The starting design was a 63-residue minibinder, built from strands and a C-terminal helix, that wrapped around an HK97 gp10 family phage protein from Flavonifractor plautii.

Target sequence: MSLLERYQTMSAKLDAAIDSALEHEVAEVVKDIILEQAVSAVYSYPATAPAMSSRRKSDGGLGDRGNLSARVEAGHVLIVEDVAPLQGTDYGIALSDVVEHGLGNYRQPGPRPFLNRSETEAVSSGRAAAALLSGLARQGVTSSGFGVQKK

Starting binder: MKISPSQLDIEYIRELRDKNGNLIIIKQSLDKSGKPQVYHYKGDIVEYYELTQDELLEFLKQQ

Computed backbone of the complex, before any changes:
Amino acid sequence: MSLLERYQTMSAKLDAAIDSALEHEVAEVVKDIILEQAVSAVYSYPATAPAMSSRRKSDGGLGDRGNLSARVEAGHVLIVEDVAPLQGTDYGIALSDVVEHGLGNYRQPGPRPFLNRSETEAVSSGRAAAALLSGLARQGVTSSGFGVQKK
Amino acid sequence: MKISPSQLDIEYIRELRDKNGNLIIIKQSLDKSGKPQVYHYKGDIVEYYELTQDELLEFLKQQ
């Protein structure tokens, strides 16, 4: 195998490994962070008022991991969405959109951007990078023959 | 929300050997931005290049 062919083989393996690590290790860490931020930003208030009275947490609410959907798109982009439905509506509006952007009536809290905070936390904490490196290592993308490092 | 390697400031390193067994190290951002950085170790001498992708492929053909 020529040096060029070895390089091209390594590059193809890396591309596939990135997508696999995003879909598995990174997605699971991102879901963990979203659930943490939902508790911190949304569910930390006492339920002494009717605001968020339905408070579907782990049972269909923003704390329900089953409502987190992850997919990898072209260009190595991981997308994670919360598909929890807004209770009592046919509009197809997600509960996460209402909470993220403060789309409730005037008696509801303003924006509680837990998804934006999750993105910031995933990057700034180093947890997303660590998950990506772990998923690459699982697939043999290490210092042995080729590897990854923080710049 | 979205996450991509460009947000994570990670580069990857490829290690290759030329026909004489000399080490070639290629560094590139995980999002493939910028030019690959190439280090070619020839005994006590390290040659350094910043190559476009096309230049890198030609360089590798010659090794």

The binder's first strand paired with the target backbone at Leu78 and Val80, and its second ran alongside the target's tail, from Gly145 to Lys151. Its helix lay against Leu3, Leu4 and Tyr7 of the target's N-terminal helix. All structures and binding changes described here were computed, and none was confirmed by measurement.

The first round changed binder Ser29 to Asp, which probably improved binding. Serine had only grazed target Lys151, whereas aspartate rested against it and formed a salt bridge. That charge pairing was the likely benefit, although binder Tyr12 also gained contacts with target Asp15 and Ile18. This variant became the working design.

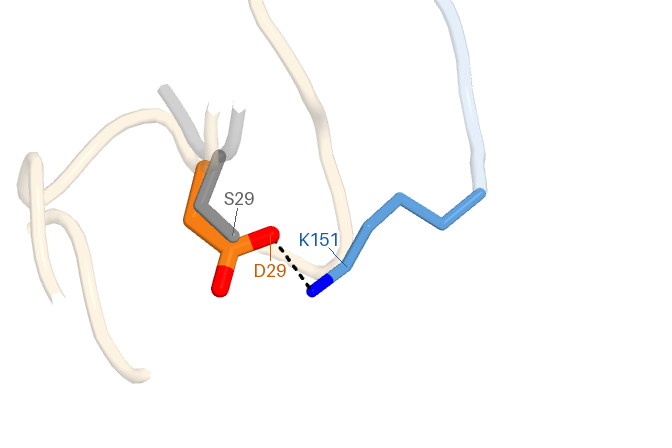
Ser29 to Asp beside target Lys151, with the old side chain gray, the new one orange and target residues blue. Here and below, any dashes link polar atoms that lie close in one sampled model; some don't hold up in repeat predictions, and the text doesn't count them.

With Lys61 to Glu in the binder's helix, predicted affinity was maintained. Both side chains leaned on target Leu4, presumably through their aliphatic stems, so the charge at the tip seemed unimportant. Lys61 stayed.

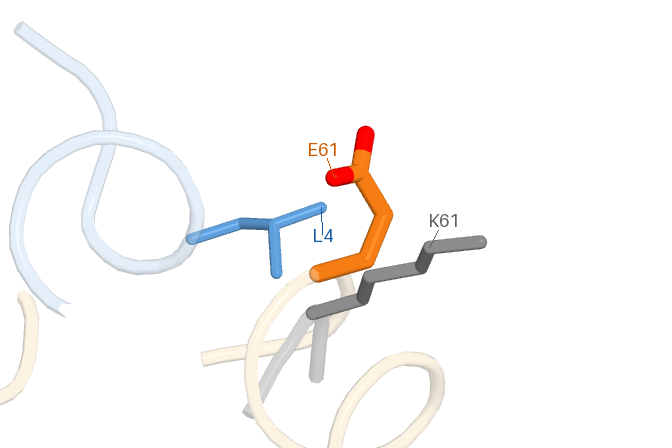
Lys61 to Glu, with target Leu4.

The next round combined Gln7 to Arg with Leu30 to Phe, and affinity was estimated to be far lower than that of the working design. Glutamine had hydrogen-bonded to target Glu119 and touched Val123, while arginine found no lasting partner. Phenylalanine kept leucine's contact with target Ile18 and reached His76 and Phe146, but the binder shifted and its Asp9 lost a backbone hydrogen bond to target Lys151. Either loop substitution could have been responsible, and both were dropped.

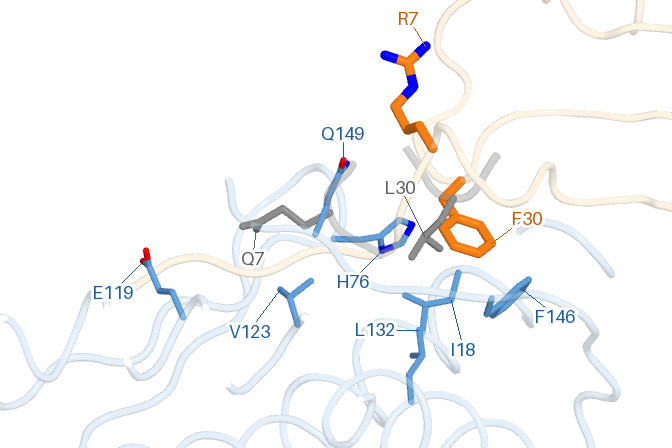
Gln7 to Arg and Leu30 to Phe, with target residues including Ile18, His76, Glu119, Val123 and Phe146.

Leu8 to Asn probably impaired binding severely. The leucine had sat on target Ala128, but asparagine made no steady contact. The binder again moved, and its neighboring Gln7 and Asp9 lost their hydrogen bonds to the target. I would infer that a nonpolar side chain here helped seat the whole loop. Leu8 was retained.

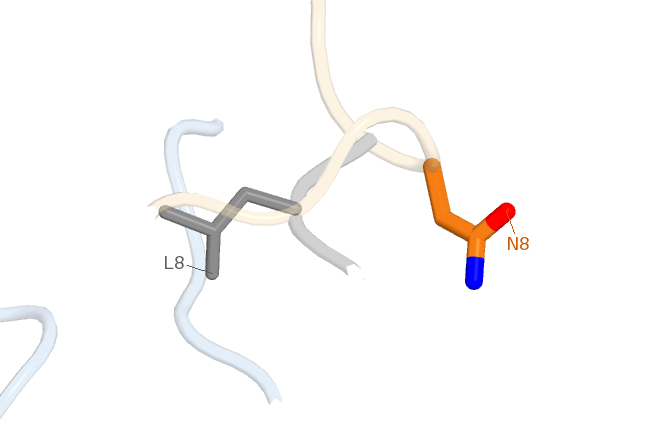
Leu8 to Asn, with the old binder laid onto the new pose and no target residue near enough to draw.

The Leu30 to Met variant's computed affinity was essentially unchanged. This loop position traded target Ile18 for Leu132, one hydrophobic partner for another, which suggested room for a flexible nonpolar chain. The working design kept leucine.

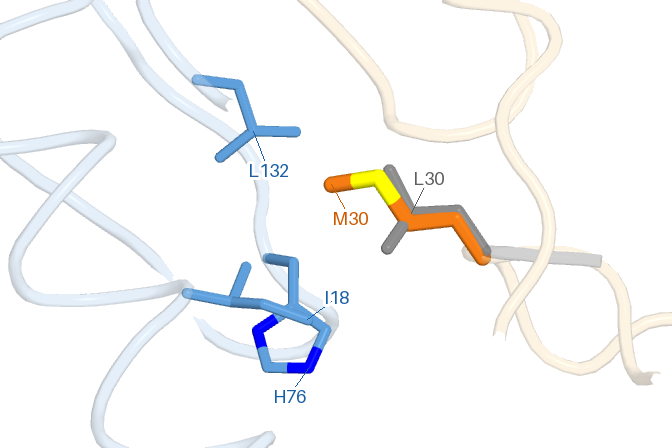
Leu30 to Met, with target Ile18, His76 and Leu132.

For Leu60 to Ala, estimated affinity fell below that of the working design. From the binder's helix, leucine had spanned target Leu3, Leu4 and Tyr7, whereas alanine reached only Leu4. A methyl group was apparently too small to cover this hydrophobic patch, and the substitution was discarded.

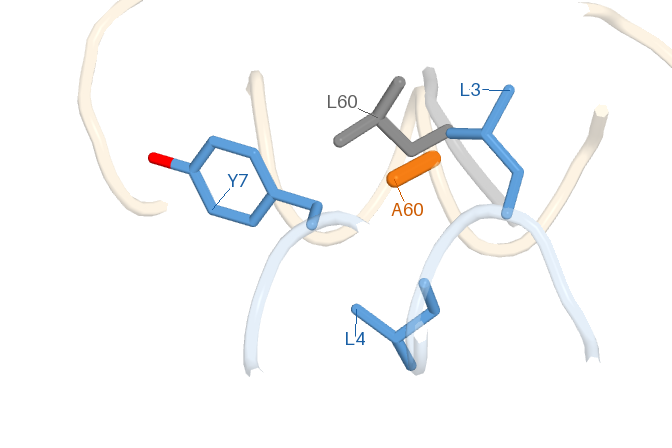
Leu60 to Ala, with target Leu3, Leu4 and Tyr7.

Asp9 to Glu together with Arg17 to Leu probably made no difference to binding. Aspartate had held target Lys151 through a salt bridge and a backbone hydrogen bond, while glutamate merely brushed the tail. Binder position 17 hardly reached target Leu3 with either side chain. The contacts did not explain why the loss at position 9 was tolerated. Neither change was kept.

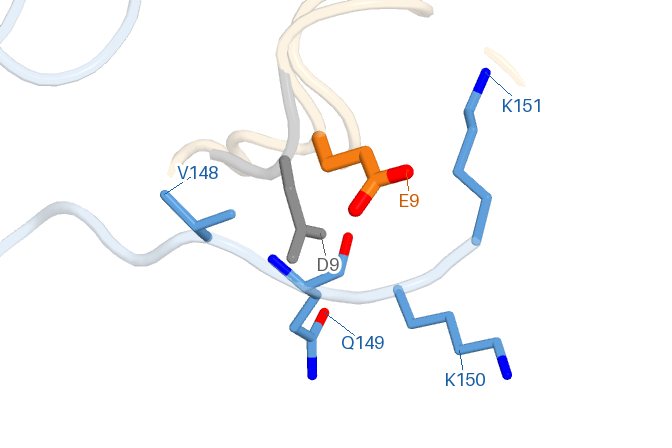
Asp9 to Glu, with target Val148, Gln149, Lys150 and Lys151.

Modelled affinity also held steady with Leu56 to Met. Both residues lay against target Tyr7 from the binder's helix, and their similar size and hydrophobicity plausibly let either cover the ring. Leu56 remained.

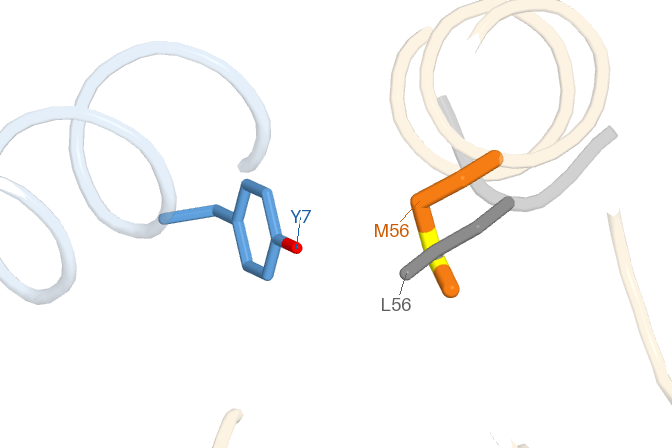
Leu56 to Met, with target Tyr7.

The Leu16 to Lys variant was estimated to bind more weakly than the working design. On the binder's second strand, leucine had nestled among target Leu3, Arg6, Tyr7 and Met10; lysine kept only Leu3 and Tyr7. Bringing a positive charge into a largely nonpolar site near an arginine was likely unfavorable, and it was not carried forward.

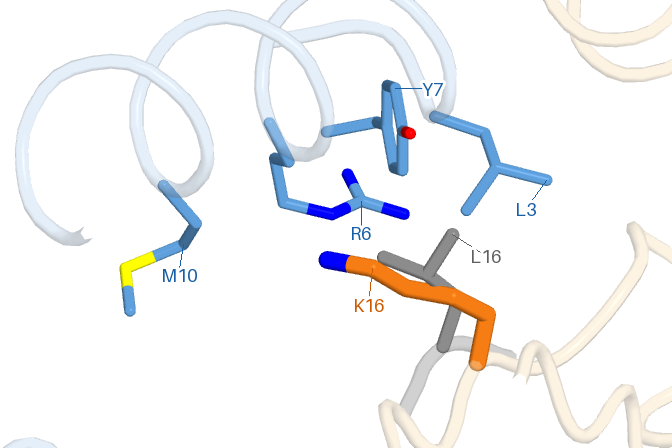
Leu16 to Lys, with target Leu3, Arg6, Tyr7 and Met10.

Met1 to Leu, at the start of the binder's first strand, probably weakened binding. Both residues touched target Val30, Ile34, Ser118 and Glu119 and made the backbone hydrogen bond to Val80, so the contacts offered no explanation. Methionine's unbranched chain may simply have fitted better, and it stayed.

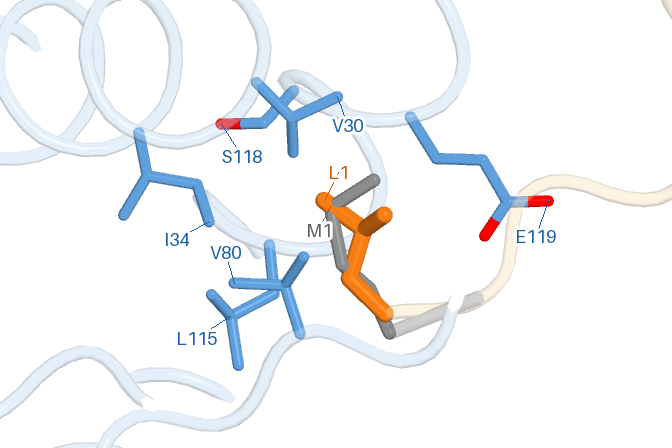
Met1 to Leu, with target residues including Val30, Ile34, Ser118 and Glu119.

When Gln7 to His was paired with Glu15 to Ile, predicted affinity decreased. Histidine lost the hydrogen bond to target Glu119 and barely reached Val123. On the second strand, isoleucine preserved the backbone bond to target Gly145 but no longer packed against it. This pair, like the earlier one that replaced Gln7, hinted that the glutamine mattered without isolating its role. Both substitutions were set aside.

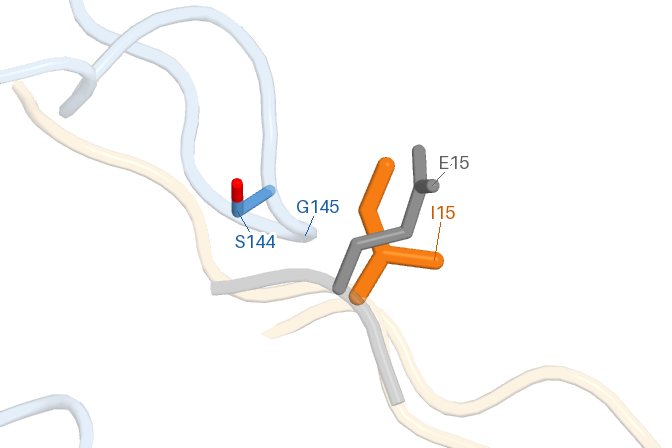
Glu15 to Ile, with target Ser144 and Gly145.

With Arg14 to Glu, on the same strand, affinity was estimated to be higher than that of the working design. Arginine had lain across target Tyr7, Met10, Ser11 and Leu14 and hydrogen-bonded to Ser11, whereas glutamate only skimmed Arg6, Tyr7, Met10 and Gly145. Direct contacts therefore did not account for the gain. A negative charge may have suited the vicinity of target Arg6, or the shorter chain may have let neighbors settle, since binder Gln28 gained a hydrogen bond to target Tyr7. Glu14 joined Asp29 in the working design.

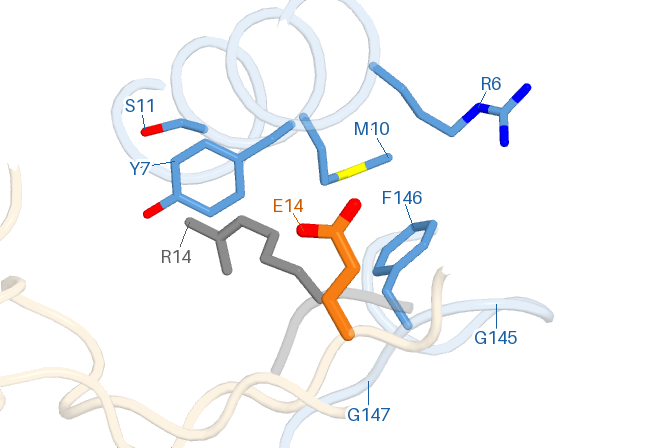
Arg14 to Glu, with target residues including Arg6, Tyr7, Met10, Ser11 and Gly145.

Leu57 to Lys, in the binder's helix, probably left binding about the same. Lysine gave up target Tyr7 but still touched Leu4, perhaps enough while binder Leu56 and Leu60 covered the ring. The working design was unchanged.

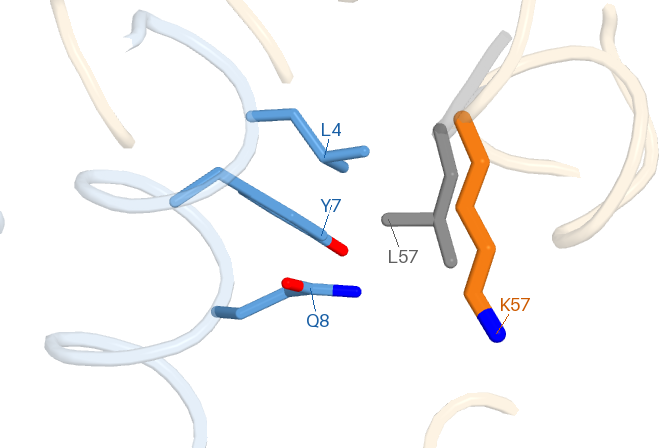
Leu57 to Lys, with target Leu4, Tyr7 and Gln8.

The Asp29 to Glu variant's predicted affinity was maintained. The salt bridge to target Lys151 survived the extra methylene, suggesting that charge mattered more than reach in this loop. Asp29 was kept.

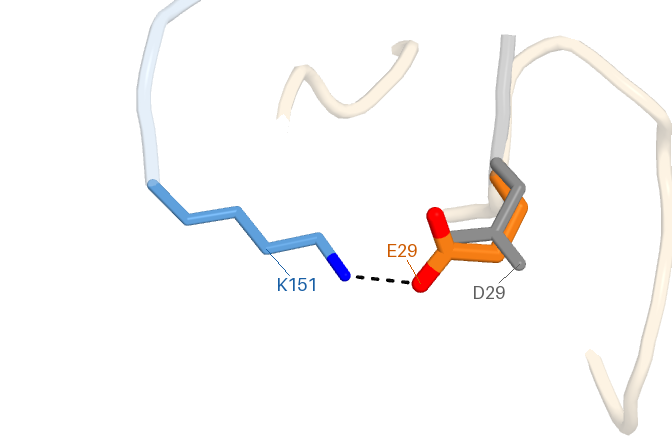
Asp29 to Glu, with target Lys151.

Ile10 to Val and Tyr12 to Leu, both on the second strand, together raised estimated affinity above that of the working design. Isoleucine had faced target Ala129, Leu132 and Leu133, while valine lay along Val148, Gln149 and Lys150. Leucine kept tyrosine's contact with target Leu14 but lost Phe146, and binder Leu30 now reached target Val148. Smaller side chains may have let the strand and tail fit more snugly, though the credit could not be divided. Both entered the working design.

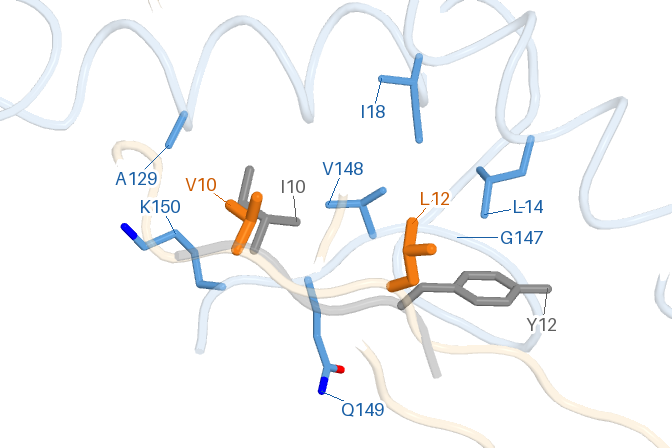
Ile10 to Val and Tyr12 to Leu, with target residues including Leu14, Ala129, Val148, Gln149 and Lys150.

Val10 to Ala probably had no real effect on binding. Alanine only grazed the target tail that valine had rested on, implying that side-chain packing here contributed little. Val10 stayed.

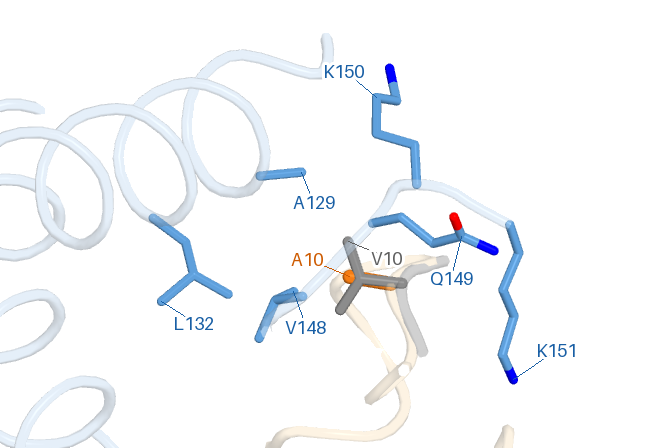
Val10 to Ala, with target residues including Val148, Gln149, Lys150 and Lys151.

The best design thus carried Ser29 to Asp, Arg14 to Glu, Ile10 to Val and Tyr12 to Leu. It was predicted to bind far better than the starting design, with a confidently modelled interface.

Final binder: MKISPSQLDVELIEELRDKNGNLIIIKQDLDKSGKPQVYHYKGDIVEYYELTQDELLEFLKQQ

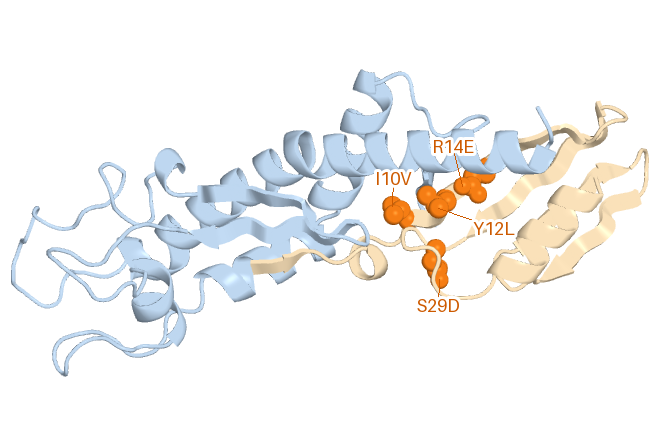
The final complex, with the target pale blue, the binder pale orange and side chains that differ from the start as orange spheres.

For this target, the predictions favored a binder that paired its strands with the backbone at Leu78 and Val80 and along the tail, supported by well-placed hydrophobic side chains. On the binder, that meant methionine at position 1 against target Val30 and Ile34, leucine at 8 on target Ala128, and leucines at 16 and 60 against the target's N-terminal helix around Leu3 and Tyr7. They also favored an acid at binder position 29 for target Lys151, glutamate over arginine at 14, and smaller aliphatic residues at 10 and 12 taken together. Binder Gln7, bonded to target Glu119, looked worth preserving, while positions 30 and 56 accepted methionine and 57 and 61 tolerated the charged residues tried. The changes to avoid, by these predictions, were a polar residue at binder position 8, a positive charge at 16, a small side chain at 60 and even a conservative leucine at 1.